Scientist: A phenylalanine on one strand of our target, an Escherichia coli tail fiber protein, has several binder side chains gathered around it.

The target sequence is: TASHIHAAEFVARTYTDSYQLGDGELLVCTVNIPAGVSTITQEMIDTSERINRTIGIDISDSVTSTRSDVAASSLAVKKAYDLAKSKYTAQDASTTQKGLVQLSSATDSTSEVLAATPKAVKAAYDLAAG

The starting minibinder, 93 residues long, is: SNKENLKKLNEILEMTLKITNAILKEKIEEIYKEAEEDEEISEEEIKKRIIKVALEMGDYFIYLLLKFGKNIPPLSKSQPPLIFVFIMKFKKN

This is the structural model for those sequences.
């Protein structure tokens, strides 16, 4: 397959101040051999950065991934936030839109944005019946 | 001469790399042989095993470097220190 690992090797590179690991590279150590020494010692070998590119530190923009071995990016978090925000939006109700509505007990309102209470309806019925 | 001492130091580094890489190659071949015999071993499990072996071989590389480095020819004190970065490179299809 396209991601199948079929070989690996240790290599040495001369250190530069701006060295960056490439894709498919894992840092093992940095070795600093001072001039004049006749023995390589542990203090000359720095393994403190070894793990930074070890396993599962791929970053994904997906909000639907089921992988547990990748990290979500800042964009994935933003996408999830925006979607959640869009699922709830308070809107004023109208004859064509579900939403929030204020109640009124008035029997003589001309509003098309208030809802009548049952009290208002009964009052109007009582008036007409009587 | 300092040039000869640098050559000998590089030979120690190359020998350490050769030994470590030969063992790494054998261990990777073993992982794929096991995966051919057991179809329940997924490609993700193979990847995890290869990375684990690579980390263990990193420790072995350091062990060998310290062992072979017990008596190295010193470089001239007028030279800057030699600094090397050792990395594991994975090859994919």
């Amino acid at each position: 397959t396209a991601s199948h690992i079929h070989a690996a090797e240790f290599v040495a590179r001369t250190y530069t101040d701006s060295y960056q690991l490439g894709d498919g590279e894992l840092l093992v150590c940095t070795v600093n051999i001072p001039a004049g020494v006749s023995t390589i010692t542990q203090e000359m070998i720095d393994t403190s950065e070894r793990i930074n590119r070890t396993i599962g530190i791929d970053i994904s923009d997906s909000v639907t991934s089921t992988r547990s071995d990748v990290a979500a990016s800042s964009l994935a978090v933003k996408k999830a936030y925006d979607l959640a925000k869009s699922k709830y939006t308070a809107q004023d109700a109208s004859t064509t839109q579900k939403g929030l509505v204020q109640l009124s007990s008035a029997t003589d309102s001309t509003s098309e944005v208030l809802a009548a209470t049952p009290k208002a309806v009964k009052a109007a019925y009582d008036l007409a019946a009587g | 001469s300092n040039k000869e001492n640098l050559k000998k130091l590089n030979e120690i580094l190359e020998m350490t790399l050769k030994i470590t890489n030969a063992i790494l190659k054998e261990k990777i071949e073993e992982i794929y042989k096991e995966a051919e015999e057991d179809e329940e071993i997924s490609e993700e499990e193979i990847k995890k095993r290869i990375i684990k072996v690579a980390l263990e071989m990193g420790d072995y590389f350091i062990y060998l470097l310290l062992k072979f480095g017990k008596n190295i020819p010193p470089l001239s004190k007028s030279q800057p220190p030699l600094i090397f970065v050792f990395i594991m490179k994975f090859k994919k299809n």

How do they fit together?

Colleague: That is the target's Phe10. Two binder helices cover it and the nonpolar surface nearby, while the binder's last strand pairs with target strands on either side. All structures and changes in binding here are predictions, and none is a measurement.

Scientist: We start on the binder's strand. What does p.Lys89Arg do?

Colleague: Predicted affinity is essentially unchanged. Arginine keeps the backbone hydrogen bond to the target's Glu9 and adds a salt bridge to Glu25, but like lysine it sits near the target's positive Arg13. The starting design remains the running best.

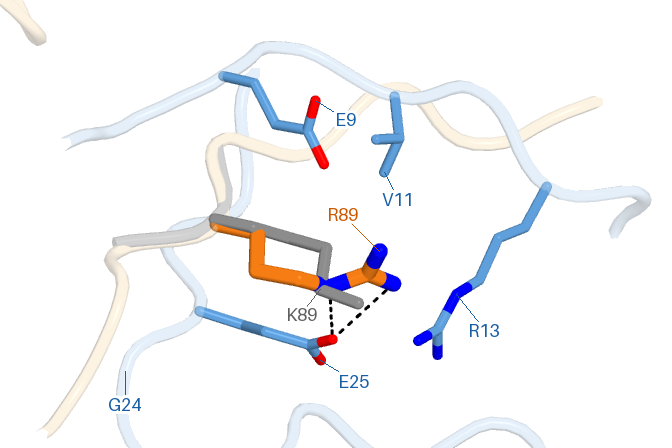
Binder mutation p.Lys89Arg near target Glu9, Arg13 and Glu25, with the old side chain gray, the new one orange and target residues blue. Only one of the repeated predictions is pictured each time, with dashes for its possible hydrogen bonds; the text goes by what most predictions agree on, which may be fewer bonds.

Scientist: And p.Val85Leu, on the same strand?

Colleague: This is expected to enhance affinity. Valine touches the target's Tyr15 and Tyr19; leucine keeps both and also reaches Leu27 and Thr30. The longer side chain probably fills that largely nonpolar space better. This design becomes the running best.

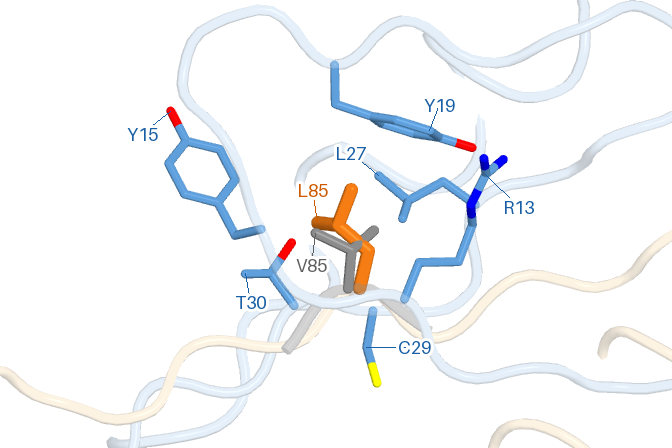
Binder mutation p.Val85Leu among target Tyr15, Tyr19, Leu27 and Thr30.

Scientist: What about p.Leu55Val, in the second helix?

Colleague: The model sees little difference in binding. Leucine rests against the target's Arg50, which the shorter valine only grazes, so that contact seems to matter little. Leu55 stays.

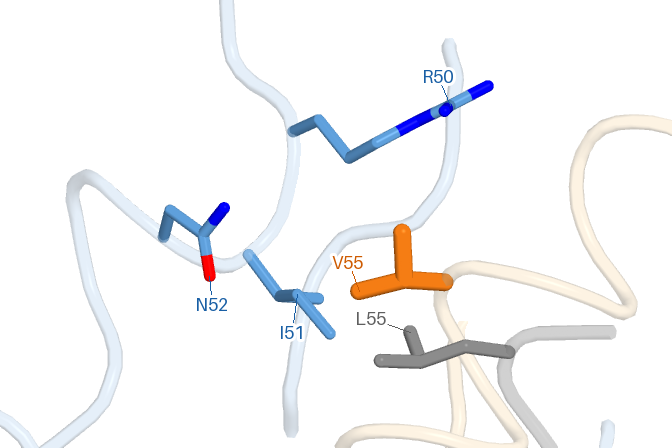
Binder mutation p.Leu55Val beside target Arg50.

Scientist: How does p.Asn21Met/p.Ile72Tyr fare?

Colleague: Predicted affinity holds about level, and neither is kept. In the first helix, methionine lies against the target's Glu9 and Phe10 but cannot make asparagine's hydrogen bond to the Phe10 backbone. In the binder's loop, tyrosine adds target Thr39 to isoleucine's contacts with Val37, Ser38 and Ile40. Gains and losses may cancel.

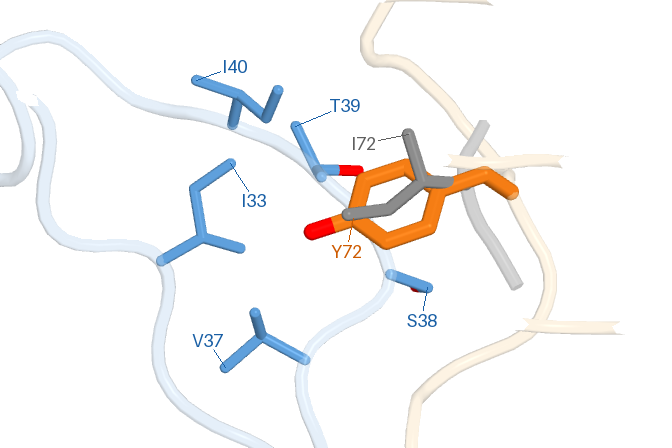
Binder mutation p.Ile72Tyr along target Val37, Ser38, Thr39 and Ile40.

Scientist: And the pair p.Ile72Met/p.Leu85Ile?

Colleague: It is predicted to weaken binding, so both are dropped. Met72 has the same partners as isoleucine. Ile85, branched close to the backbone like valine, touches the target's Arg13 but loses Leu27 and Thr30. That lost reach is the likelier cause, though the two changes come together.

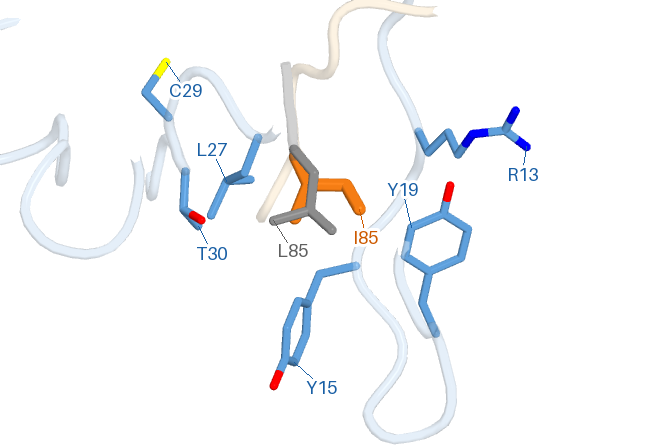
Binder mutation p.Leu85Ile with target Arg13, Tyr15, Tyr19, Leu27 and Thr30.

Scientist: What happens with p.Leu82Ile, just before the strand?

Colleague: There is no clear change in predicted affinity. Either residue forms a backbone hydrogen bond with the target's Ile33, which needs no particular side-chain branching. The running best stands.

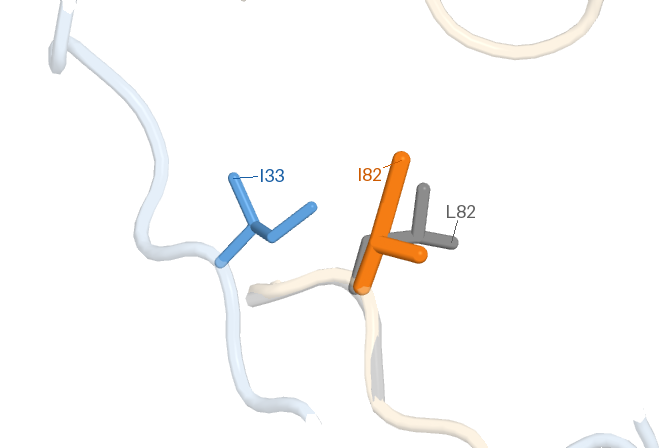
Binder mutation p.Leu82Ile next to target Ile33.

Scientist: In the first helix, what comes of p.Glu29Asp/p.Tyr32Trp?

Colleague: By the model, it is about as likely to bind, and we leave it behind. The shorter aspartate loses glutamate's contact with the target's Ile5. Where tyrosine touches the target's His4, tryptophan leans on His6 and hydrogen bonds to its backbone. It looks like an even exchange.

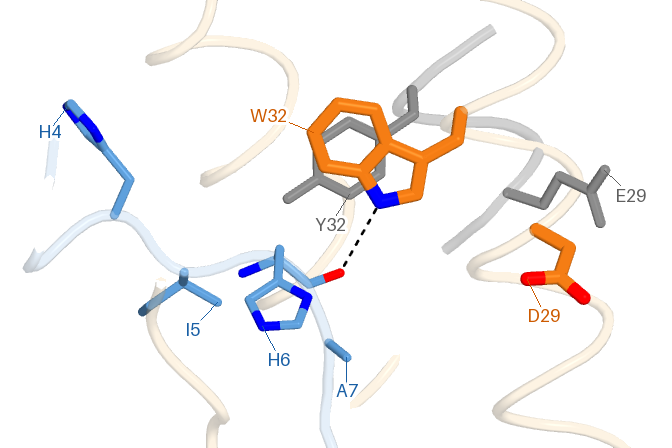
Binder mutations p.Glu29Asp/p.Tyr32Trp near target His4, Ile5 and His6.

Scientist: Back on the strand, what does p.Phe84Asn/p.Ile87Ser give?

Colleague: Predicted affinity decreases. The backbone pairing survives, and Asn84 and Ser87 add hydrogen bonds to the target's Thr14 and Glu25, respectively. But serine gives up isoleucine's contacts with target Val11, Arg13, Tyr19 and Leu21, and position 84 loses its ring. Polar bonds apparently do not repay the lost nonpolar bulk, so neither is kept.

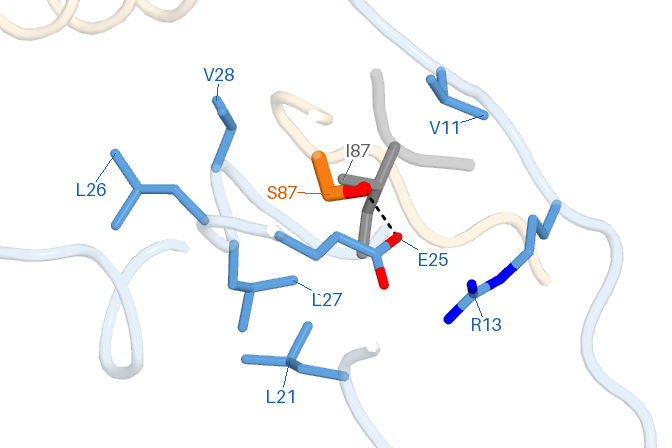
Binder mutation p.Ile87Ser near target Val11, Arg13, Leu21 and Glu25.

Scientist: And p.Phe90Ile, farther along?

Colleague: Binding is predicted to stay much the same. Isoleucine retains the backbone bond to the target's Gly24 and the contact with Leu26, though it no longer reaches Ala8. The ring seems dispensable, but the running best keeps it.

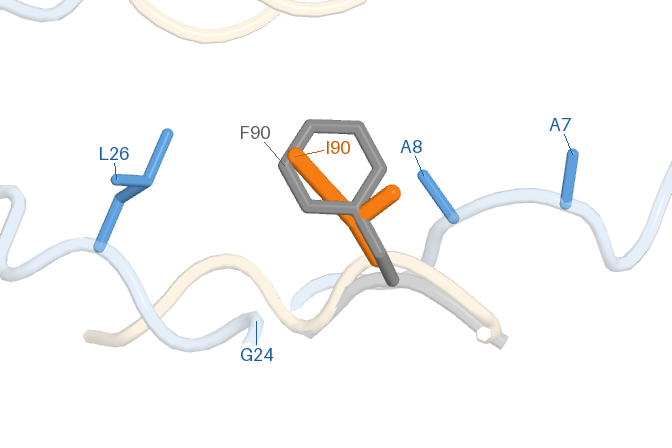
Binder mutation p.Phe90Ile among target Ala8, Gly24 and Leu26.

Scientist: How about p.Gly58Pro/p.Phe84Ser?

Colleague: That design is less likely to bind, by the model, and is set aside. Proline presses against the target's Phe10, Val28 and Arg50, which glycine scarcely meets, but it may distort the second helix. Ser84 keeps the backbone bond to target Val31 while shedding the ring. Either mutation could be responsible.

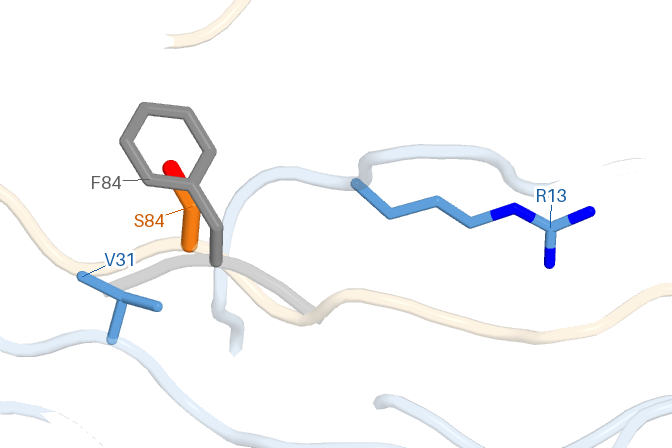
Binder mutation p.Phe84Ser near target Arg13 and Val31, with the old binder laid onto the new pose.

Scientist: What does p.Lys89Arg do now that Leu85 is present?

Colleague: Again, predicted affinity hardly moves. Arginine keeps lysine's contacts with the target's Val11 and Glu25 and forms the Glu25 salt bridge. Such charge pairs compete with water, which may limit the benefit. Lys89 remains.

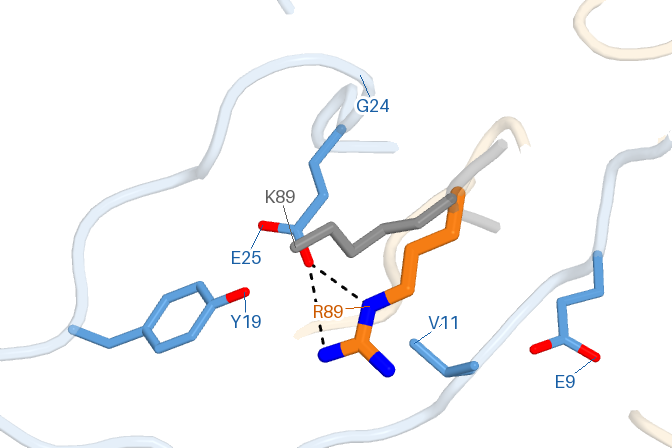
Binder mutation p.Lys89Arg beside target Glu9, Val11 and Glu25.

Scientist: And p.Gln79Ser, in the loop?

Colleague: No appreciable effect on affinity is expected. Both residues merely brush the target's Ala35, so there seems little to gain or lose. We keep glutamine.

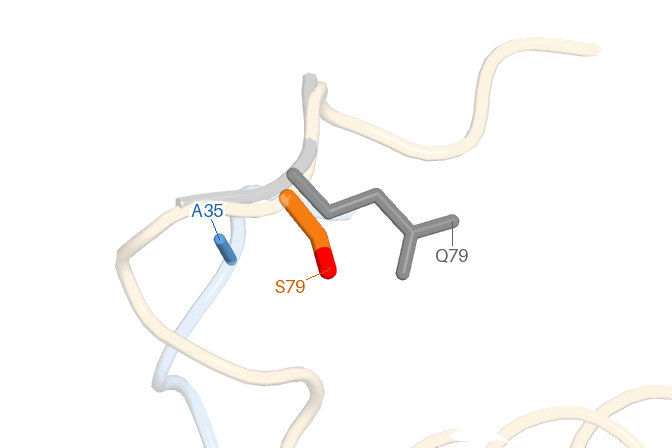
Binder mutation p.Gln79Ser near target Ala35.

Scientist: What does the round with p.Lys47Asp/p.Met88Ala show?

Colleague: Predicted affinity increases, making this the running best. In the second helix, Lys47 has no lasting target contact, whereas aspartate meets the target's His4 and Ile5 and hydrogen bonds to the Ile5 backbone. Binder Tyr32 bonds to that backbone too. On the strand, alanine gives up methionine's contacts with target Ala8 and Glu9 but still touches Phe10. A better hold on the target's N-terminal segment may help, as may less crowding, and the two cannot be separated.

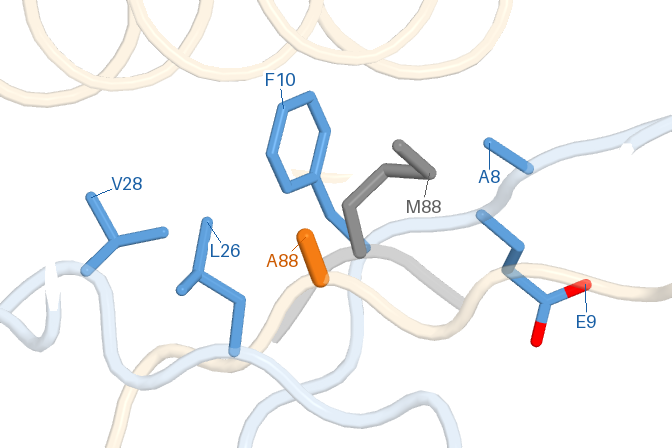
Binder mutation p.Met88Ala near target Ala8, Glu9, Phe10 and Leu26.

Scientist: And p.Phe61Leu/p.Leu82Pro?

Colleague: The pair is predicted to strengthen binding and is carried forward as the running best. In the second helix, Leu61 settles against the target's Phe10, where phenylalanine has no consistent contact. Pro82 loses leucine's contact and backbone bond with target Ile33, yet binder Phe84 now touches Thr14 of the target. Leucine may fit better and proline may stiffen the loop, but neither is tested alone.

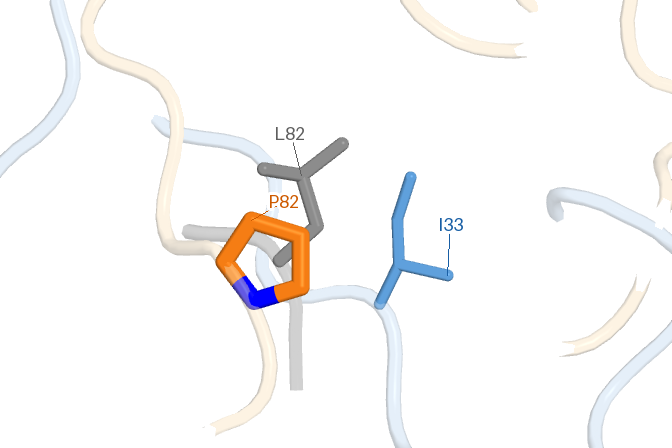
Binder mutation p.Leu82Pro beside target Ile33.

Scientist: Within the second helix, what about p.Asp47Gly/p.Asp59Leu?

Colleague: Those are expected to reduce affinity. Glycine loses Asp47's hydrogen bond and most of its contact with the target's His4 and Ile5. Leu59 cannot form the salt bridge to target Arg50 and instead meets Val77 and Tyr81, elsewhere on the target. Losing either polar anchor could explain it, and both aspartates stay.

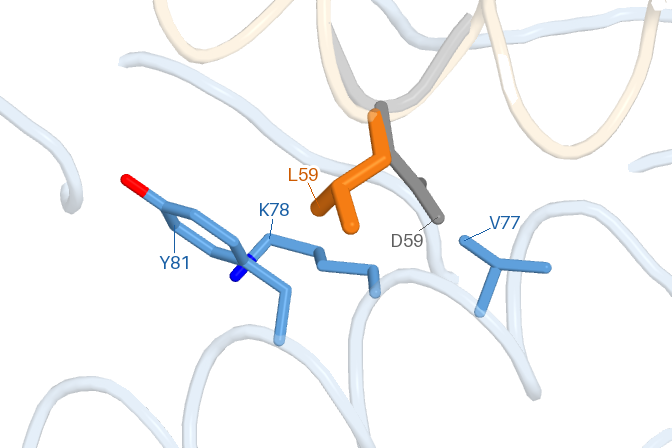
Binder mutation p.Asp59Leu near target Val77 and Tyr81, with the old binder laid onto the new pose.

Scientist: How does p.Leu17Val/p.Asp47Lys turn out?

Colleague: The model makes it less likely to bind, so it is discarded. In the first helix, the shorter valine still touches the target's Phe10 but loses Val11. Lysine touches target Ile5 without aspartate's hydrogen bond or His4 contact. This fits a role for Asp47, although Val17 may share the blame.

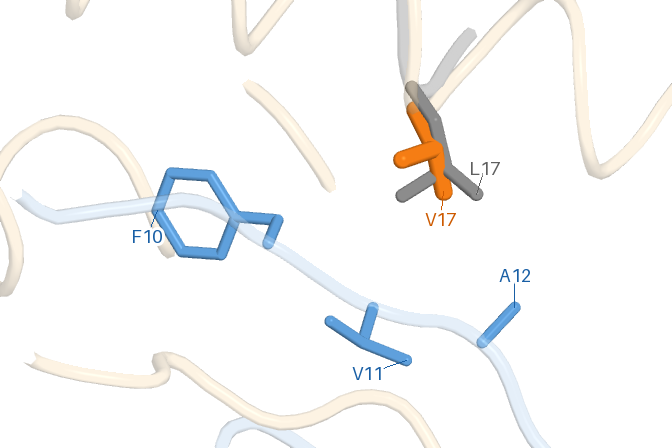
Binder mutation p.Leu17Val near target Phe10, Val11 and Ala12.

Scientist: And p.Phe84Thr/p.Ala88Gly, both on the strand?

Colleague: Predicted affinity decreases, and the running best is unchanged. The backbone bonds persist, but threonine loses the ring's contacts with the target's Thr14 and Ile33, and glycine loses Phe10. Glycine may also loosen the strand. Every design that replaces Phe84 has lower predicted affinity, though each carries a second mutation.

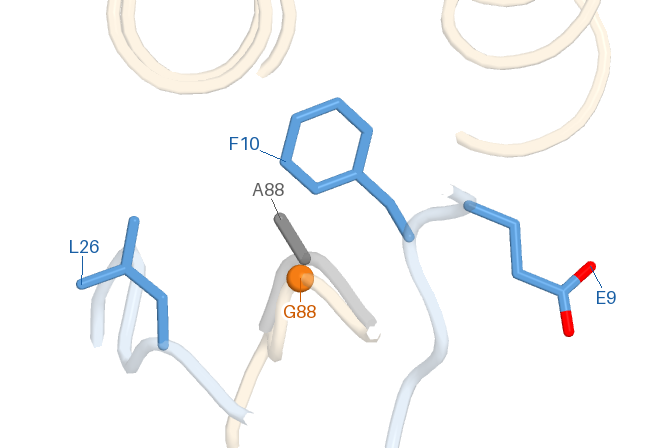
Binder mutation p.Ala88Gly near target Glu9, Phe10 and Leu26.

Scientist: What does p.Tyr32Asn do in the first helix?

Colleague: It leaves predicted affinity about where it is. Tyrosine touches the target's His6 and bonds to the Ile5 backbone; asparagine bonds to the His6 backbone instead. One hydrogen bond may stand in for the other. Tyr32 is retained.

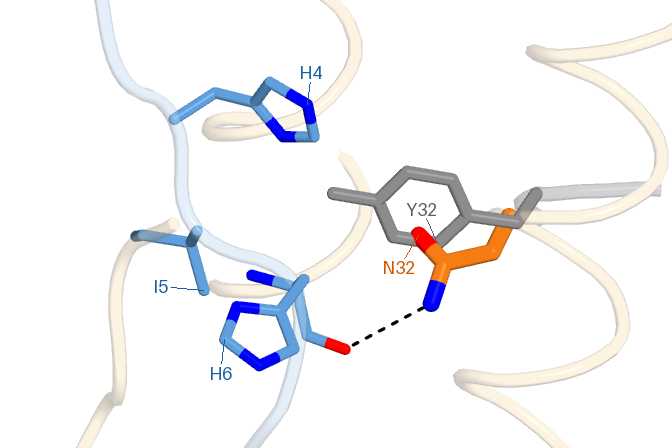
Binder mutation p.Tyr32Asn beside target His4, Ile5 and His6.

Scientist: Which design is best overall?

Colleague: The one with p.Lys47Asp/p.Phe61Leu/p.Leu82Pro/p.Val85Leu/p.Met88Ala. By the model, it is far more likely to bind than the start, and its interface is predicted with confidence.

Its sequence is: SNKENLKKLNEILEMTLKITNAILKEKIEEIYKEAEEDEEISEEEIDKRIIKVALEMGDYLIYLLLKFGKNIPPLSKSQPPPIFLFIAKFKKN

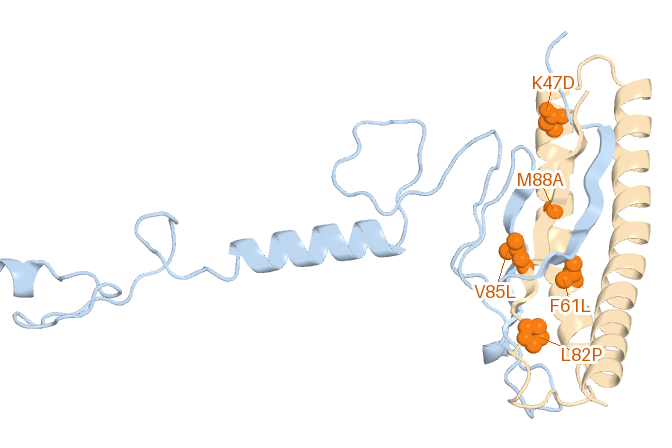
The whole final complex, with the target pale blue, the binder pale orange and side chains that differ from the start as orange spheres.

Scientist: So what does this target want from a binder?

Colleague: The predictions favor a strand, binder residues 83 to 91, that pairs with the target's backbone and carries well-fitted nonpolar side chains. The clearest case is leucine at 85, reaching the target's Tyr15, Tyr19 and Leu27. Paired mutations also point to keeping Phe84 and Ile87, with alanine sufficient at 88.

In the favored design, binder Leu17, Leu24, Met57 and Leu61 surround the target's Phe10, while Ile62, Leu65 and Leu66 cover its Ile45. Binder Asp47 bonds to the target's Ile5 backbone, and Asp59 pairs with its Arg50. Binder positions 32, 55, 79, 89 and 90 tolerate the substitutions tried.

The predictions argue against valine or isoleucine at 85, small polar residues at 84 or 87, glycine at 88, proline at 58 and removing those aspartates, although most of these warnings rest on paired changes.